# Mutating a minibinder against a GLPGLI family protein

A strand tyrosine sits at the edge of a nonpolar patch on the target, a GLPGLI family protein from unclassified Bacteroidota. A 63-residue helical minibinder is modelled against this patch. Nothing here was measured: all structures and binding effects are computed.

Target sequence: MKKINLGIFILFMFSIQTIAQVNDVYVDNIYFQKGINLNPVKTVDYSDIKGSPYLTDDFVMSKVYFRKDSVFKIALRYNIYDQSMEYKENNVIHAISNPEIMVKIEMENSGFIYYRNNENIKYNSYYELLASGKSYLLAKKDIGYREAEPPKPIVESQPAKFFKRDDTYYVVIGGALPVLIKKKKMLVEIFEDKKVEIEKFIKKEKISYKKRKDLIRLVEYYNGL

Starting binder: MTREELKEEVVKRILEIPDLGMTPEEAKEIVDKLFDPFTDEDVKSSLPLILVLAVAQAREQRR

A model of the two together, with the target as the first chain:
């Protein structure tokens, strides 16, 4: 080892100490012993990107529900772009790594439930709960990302941007995974046990499968049958 | 570490919060209630969140 690398070696030693200090802050005296799963630290910087990946830019005092009717309060921020729920501890932002232990999250006027689909990971998401009962109506929020555009001869450069996409809507019956509503006839297929009543209601009330309020009315009608 | 040992460590963490004024009995009650819905596997997978919830609950009760 040449002596001219002393500065690089010192930088490594400082980095090692900093990492150890951070670990001690997050997982006091118990982290080292047990292979306990740690929630990931969020270090991504979005400051050069126009728009927002978040439902709300601030952390919002929320209620988190667990089994046995347990409820606890914690300030959360929903990152819609990467489908993570964030919390802050000692000025460090973490994402919840095992969201399935939470039965429901209430965040201001909206409730959210996490569903995992191991066969199609694009559906691993938090879903907004719009109606509940023997069936649930869910909305999946979506935020897209557009890369920055370099300047062209007559067109100014444009920064990278987050942009909102339309919600997509899903029904859950029993313990099944959410079913995406892709077309109007699926409303009858999903609620086949009440086909006649559902067909009449859709016709009478002029239900559109693309409208949030119409889907809420339909699912609440079905849950009352 | 056993589930009871983890609960005792969380109680100690709450009692170390400065100016909170919480008794050991109050801290134990919070921790007992917090751990009740969780299996041992839940605790293993989510201890950092559980710790943050415990501290948040303790502070909420002192407002």
């Amino acid at each position: 080892m040449k002596k001219i690398n002393l500065g690089i070696f010192i930088l490594f030693m400082f980095s090692i100490q900093t990492i150890a200090q951070v670990n001690d802050v997050y997982v006091d005296n118990i982290y080292f012993q047990k292979g306990i799963n740690l929630n990931p630290v969020k270090t991504v910087d979005y400051s050069d990107i126009k728009g927002s990946p978040y439902l709300t830019d601030d952390f919002v005092m929320s209620k988190v529900y667990f089994r046995k009717d347990s409820v606890f309060k914690i300030a959360l921020r929903y990152n819609i772009y990467d489908q993570s729920m964030e919390y802050k501890e000692n000025n460090v932002i973490h994402a919840i790594s095992n969201p399935e232990i939470m039965v429901k999250i209430e965040m201001e006027n909206s409730g959210f439930i996490y569903y995992r689909n191991n066969e199609n990971i694009k559906y691993n998401s938090y879903y907004e709960l719009l109606a509940s009962g023997k069936s649930y109506l869910l909305a999946k929020k979506d935020i897209g990302y557009r890369e920055a555009e370099p300047p062209k001869p007559i067109v100014e450069s444009q920064p990278a941007k987050f942009f909102k996409r339309d919600d997509t809507y899903y029904v859950v019956i029993g313990g099944a995974l959410p079913v995406l509503i892709k077309k109007k006839k699926m409303l009858v297929e999903i609620f086949e046990d009440k086909k006649v009543e559902i067909e009449k209601f859709i016709k009478k009330e002029k239900i559109s499968y693309k409208k949030r309020k119409d889907l809420i009315r339909l699912v609440e009608y079905y849950n009352g049958l | 570490m056993t589930r009871e040992e983890l609960k005792e460590e969380v109680v100690k963490r709450i009692l170390e919060i400065p100016d909170l004024g919480m008794t050991p009995e109050e801290a134990k009650e919070i921790v007992d209630k917090l751990f009740d819905p969780f299996t041992d596997e839940d605790v293993k997978s989510s201890l950092p969140l559980i710790l943050v919830l415990a501290v948040a609950q303790a502070r909420e009760q002192r407002r």

The binder's third helix lies along the target's Tyr87, Ile74 and Ile96, while the preceding loop covers Phe66. Binder Asp36 and Asp42 form salt bridges with target Lys68 and Arg67. Each mutant is built on, and compared with, the best design so far: the incumbent.

## 1. P37F

The binder's loop residue Pro37 rests on target Phe66, Arg67 and Ser70, with a backbone hydrogen bond to Arg67. Phenylalanine leaves computed binding about level, so the starting design remains. The ring meets target Ser70 and Phe72 as the binder shifts, apparently trading old contacts for comparable ones.

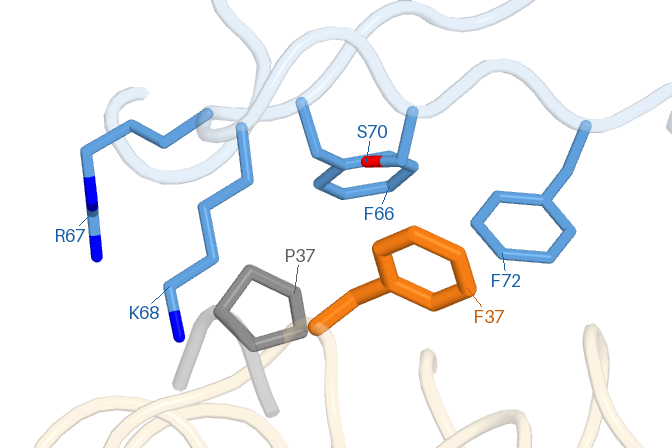
P37F, with the old side chain gray, the new one orange, and target residues including Phe66, Ser70 and Phe72 blue. Here and below, any dashes link polar atoms that lie close in one sampled model; a bond that most other predictions lack is treated as absent in the text.

## 2. R13A and S45R

Binder Arg13 has no lasting contact, while Ser45 hydrogen-bonds to target Asn98. The calculation is indifferent to the pair, and neither is kept. Arg45 bonds to Asn98 through its backbone and forms a salt bridge with target Glu100, whose benefit may be offset by the cost of desolvating the charges.

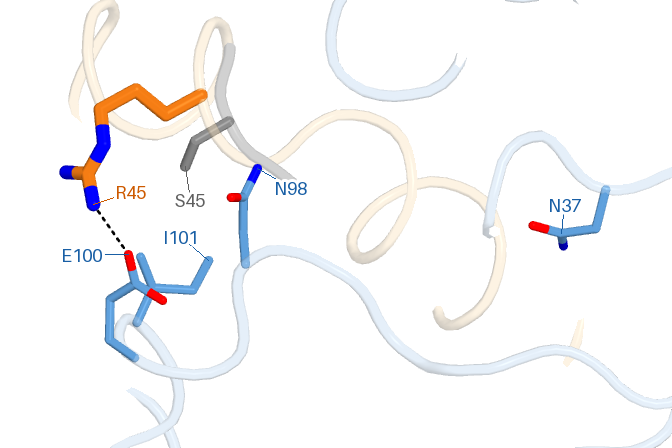
S45R beside target Asn98, Glu100 and Ile101.

## 3. E9Q

Glu9, on the binder's first helix, has no regular partner on the target. Removing its charge makes little difference to predicted binding, and the incumbent stays. Gln9 finds no partner either, although the pose moves.

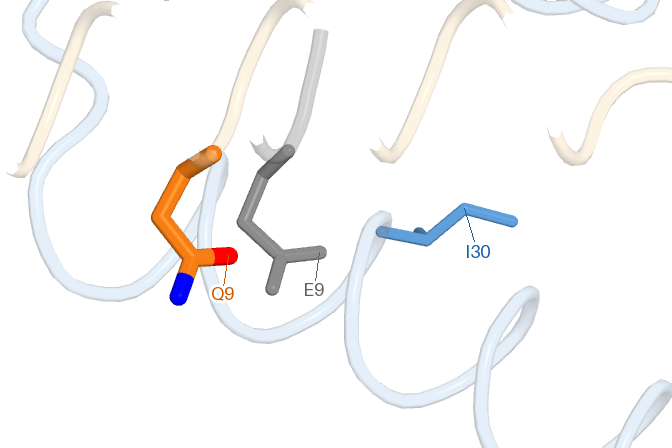
E9Q near target Ile30.

## 4. P37K and L53Y

This mutant replaces binder Pro37 together with Leu53, which contacts target Phe66 and Ile74. Computed binding holds steady, and the pair is dropped. Tyr53 spreads across target Phe66, Ser70, Val71 and Phe72, while Lys37 only grazes the surface. Gains may be cancelled by losses, including binder Leu34's contact with Phe72.

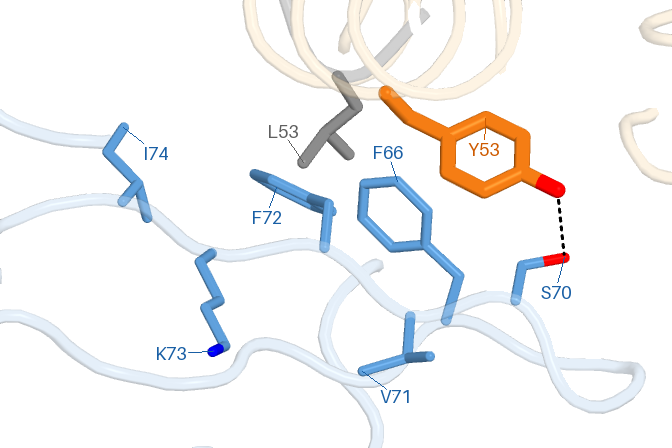
L53Y among target Phe66, Ser70, Val71, Phe72 and Ile74.

## 5. S45P and L53P

Prolines replace two residues of the binder's third helix: Ser45, the partner of target Asn98, and Leu53, beside Phe66 and Ile74. The calculation strongly disfavors the mutant and cannot place it reliably. Proline lacks the amide hydrogen a helix uses, so distortion is plausible, especially at the more central position 53.

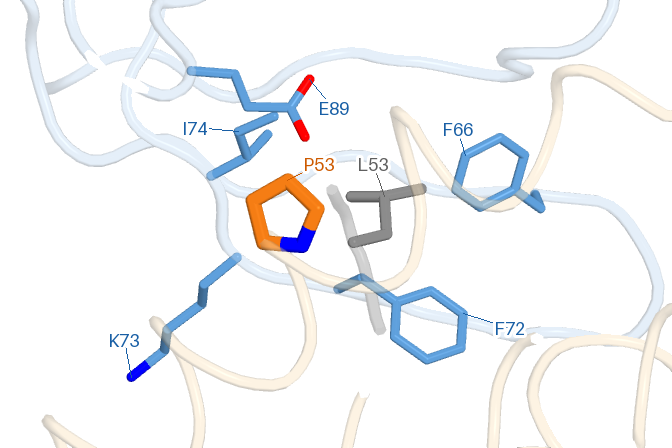
L53P overlaid on the incumbent's pose, near target Phe66, Phe72 and Ile74.

## 6. L53I

Binder Leu53, against target Phe66 and Ile74, becomes its isomer isoleucine. Computed binding goes up, and this mutant becomes the incumbent. Ile53 touches target Phe72 and Ile74, and in the adjusted pose binder Phe38 reaches Ile101. Earlier neutral mutants also gained that last contact, so the fit of the β-branched side chain is the likelier explanation.

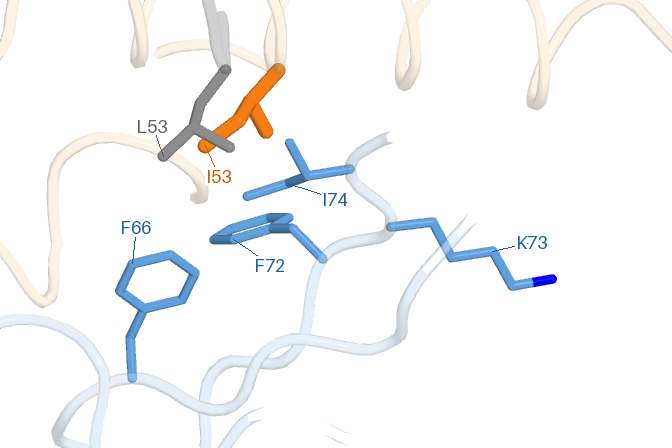
L53I with target Phe66, Phe72 and Ile74.

## 7. M1R and L49K

Binder Met1 makes no persistent contact; Leu49 nestles among target Ile74, Tyr87 and Ile96, its backbone hydrogen-bonded to Tyr87. The mutations are predicted to impair binding severely and are discarded. No dependable complex emerges, probably because lysine brings a charge into nonpolar surroundings.

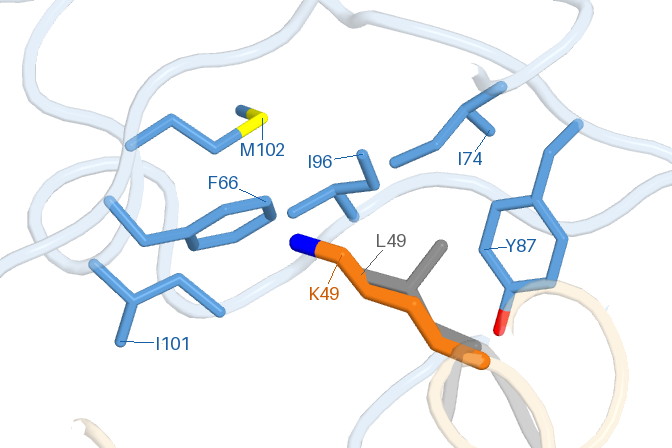
L49K overlaid on the incumbent's pose, amid target Ile74, Tyr87 and Ile96.

## 8. E9F and L49K

Lysine again replaces binder Leu49 beside target Tyr87, now with phenylalanine at the unengaged Glu9. Computed binding falls steeply, leaving the incumbent in place. The pose is again uncertain. The same result with a different companion mutation points toward Lys49, though it is never tested alone.

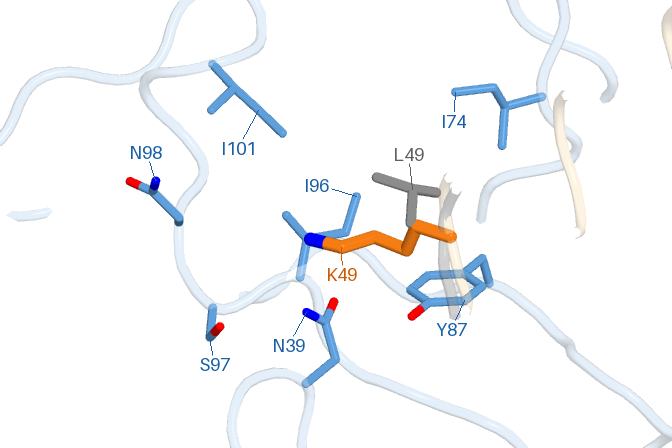
L49K overlaid on the incumbent's pose, with target Tyr87, Ile96 and Ile101.

## 9. E9R and L49F

Binder Glu9, still without a partner, becomes arginine, and Leu49, among target Ile74, Tyr87 and Ile96, becomes phenylalanine. The calculation favors this pair, and both are carried forward. Phe49 retains those neighbors and adds target Ile101 and Met102, although binder Ile53 slips away from Ile74. Arg9 has no consistent contact here, suggesting that the ring helps by filling the pocket, but the two effects are not separated.

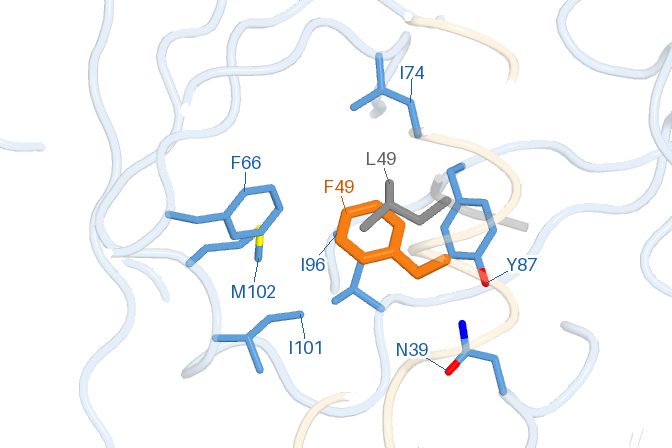
L49F surrounded by target Ile74, Tyr87, Ile96, Ile101 and Met102.

## 10. V52L and Q57Y

Binder Val52 leans on target Tyr87 and Glu89, and Gln57 on Phe72. With both enlarged, computed binding goes down sharply, so neither mutation survives. Leu52 keeps its neighbors and adds target Ile74, while Tyr57 still meets Phe72. These contacts do not explain the loss; crowding is one possibility.

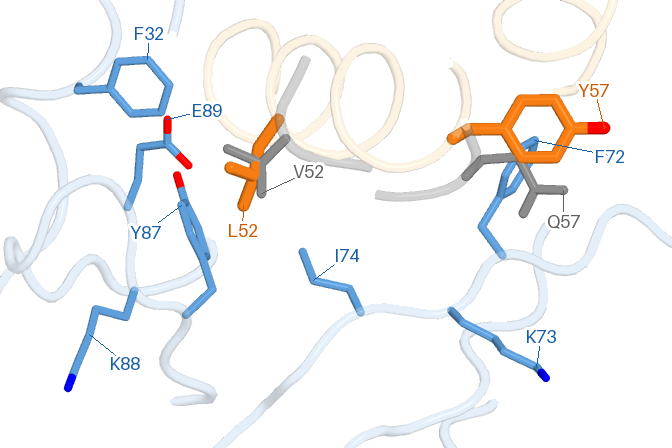
V52L and Q57Y facing target Phe72, Ile74, Tyr87 and Glu89.

## 11. P48L and V52A

Binder Pro48 touches target Leu38, and Val52, a helical turn away, touches Tyr87 and Glu89. Replacing them is predicted to improve binding, giving a new incumbent. Leu48 lies against target Tyr87, Glu89 and His94, Ala52 keeps valine's partners, and binder Ile53 and Ala56 now reach Ile74. Moving bulk from position 52 to 48 may seat the helix more closely, though neither mutation can be credited alone.

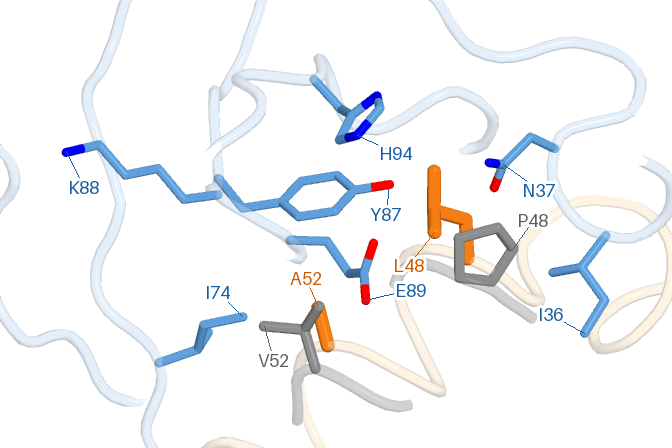
P48L and V52A beside target Ile74, Tyr87, Glu89 and His94.

## 12. S46N and L47E

Binder Ser46 brushes target Ser97, Asn98 and Ile101, while Leu47 contacts Ile36. Predicted binding is essentially unchanged, and the mutant is set aside. Asn46 hydrogen-bonds to Ser97 and the backbone of Asn98, but Glu47 leaves Ile36, and binder Arg9 loses a contact it had acquired with target Phe32. The polar gains may merely repay the lost packing.

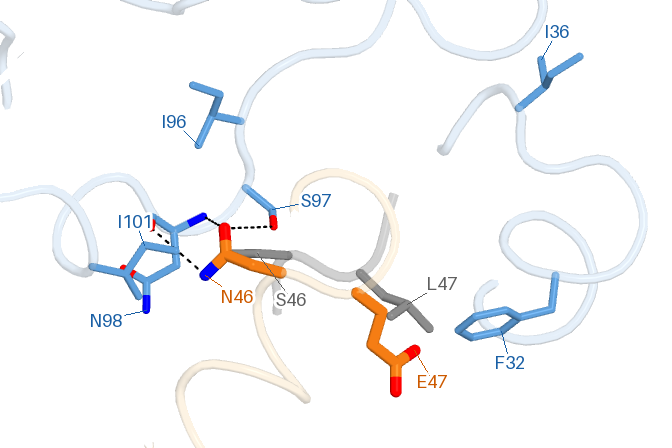
S46N and L47E near target Ile36, Ser97, Asn98 and Ile101.

## 13. R13W

In the incumbent, binder Arg13 lightly touches target Phe32 and Glu89. Tryptophan is heavily disfavored by the calculation and is not retained. It only skims Glu89, while the binder shifts, separating its Leu48 from target Tyr87 and Glu89 and its Arg9 from Phe32. The bulky indole seems to displace useful contacts without supplying its own.

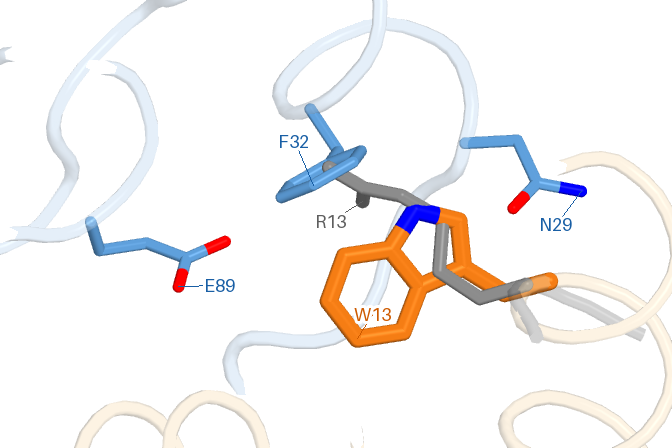
R13W with the incumbent overlaid on the mutant's pose, near target Phe32 and Glu89.

## 14. P37Q and F38Y

Binder Pro37 covers target Phe66, Arg67 and Ser70, and Phe38 contacts Phe66 and Ile101. Computed binding drops markedly, and the incumbent stands. The mutant has no trustworthy pose. Position 37 tolerated phenylalanine and lysine in an earlier background, which casts some suspicion on placing Tyr38's hydroxyl against a nonpolar surface.

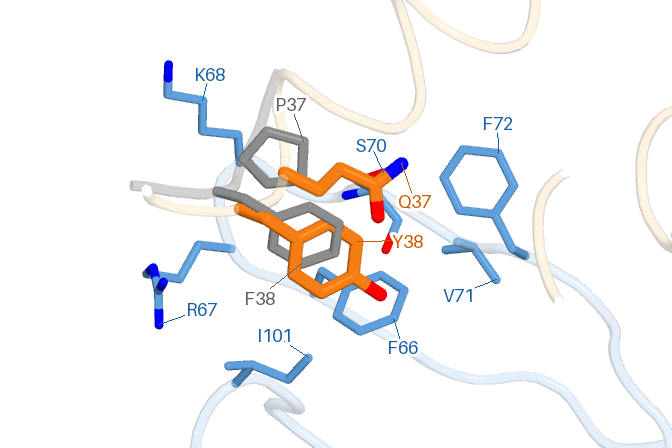
P37Q and F38Y overlaid on the incumbent's pose, by target Phe66, Arg67 and Ile101.

## 15. L48W and F49K

Binder Leu48 adjoins target Tyr87, Glu89 and His94, and Phe49 occupies the pocket between Ile74 and Met102. The pair is predicted to impair binding greatly and is rejected. As with every Lys49 mutant, no credible pose results, so the effect of Trp48 remains unknown.

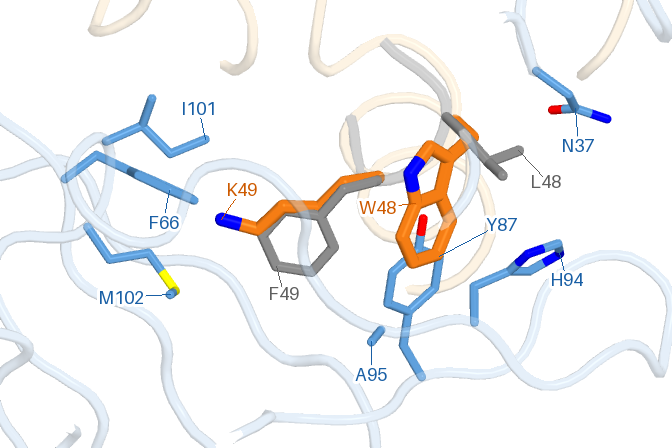
L48W and F49K overlaid on the incumbent's pose, near target Tyr87, His94 and Met102.

## What the predictions favor

The best design is mutant 11, which carries E9R, P48L, L49F, V52A and L53I. Its computed binding is far better than the starting design's, and its interface is predicted with confidence.

Final binder: MTREELKERVVKRILEIPDLGMTPEEAKEIVDKLFDPFTDEDVKSSLLFILAIAVAQAREQRR

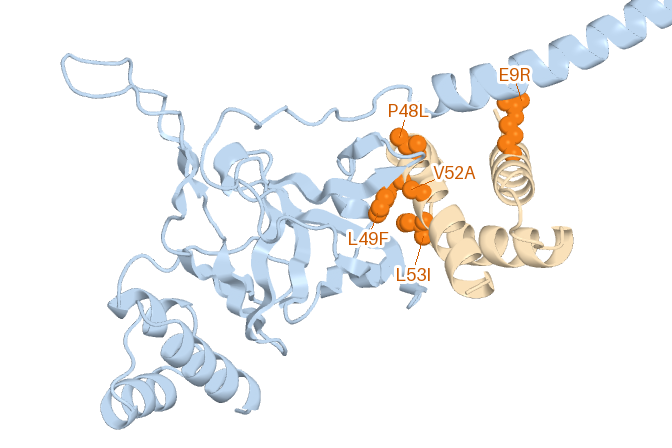
The final complex, with the target pale blue, the binder pale orange and mutated side chains as orange spheres.

The predictions favor a closely fitted, nonpolar third helix. Binder position 49 suits phenylalanine, which spans target Ile74, Tyr87, Ile96, Ile101 and Met102. Leucine at 48 paired with alanine at 52 fits along Tyr87 and Glu89, and isoleucine at 53 meets Phe66, Phe72 and Ile74. The binder's Pro37 and Phe38 extend the coverage of Phe66.

Polar contacts border this core in the final model. Binder Asp36, Asp42 and Arg9 pair with target Lys68, Arg67 and Asp28, and Ser45 hydrogen-bonds to Asn98, although none is shown to be essential. Mutants adding polar contacts at 45 or 46 bring no net predicted gain.

The calculations argue most clearly against lysine at binder position 49 and tryptophan at 13. They also disfavor three combinations whose members are not tested separately: prolines at 45 and 53, Leu52 with Tyr57, and Gln37 with Tyr38.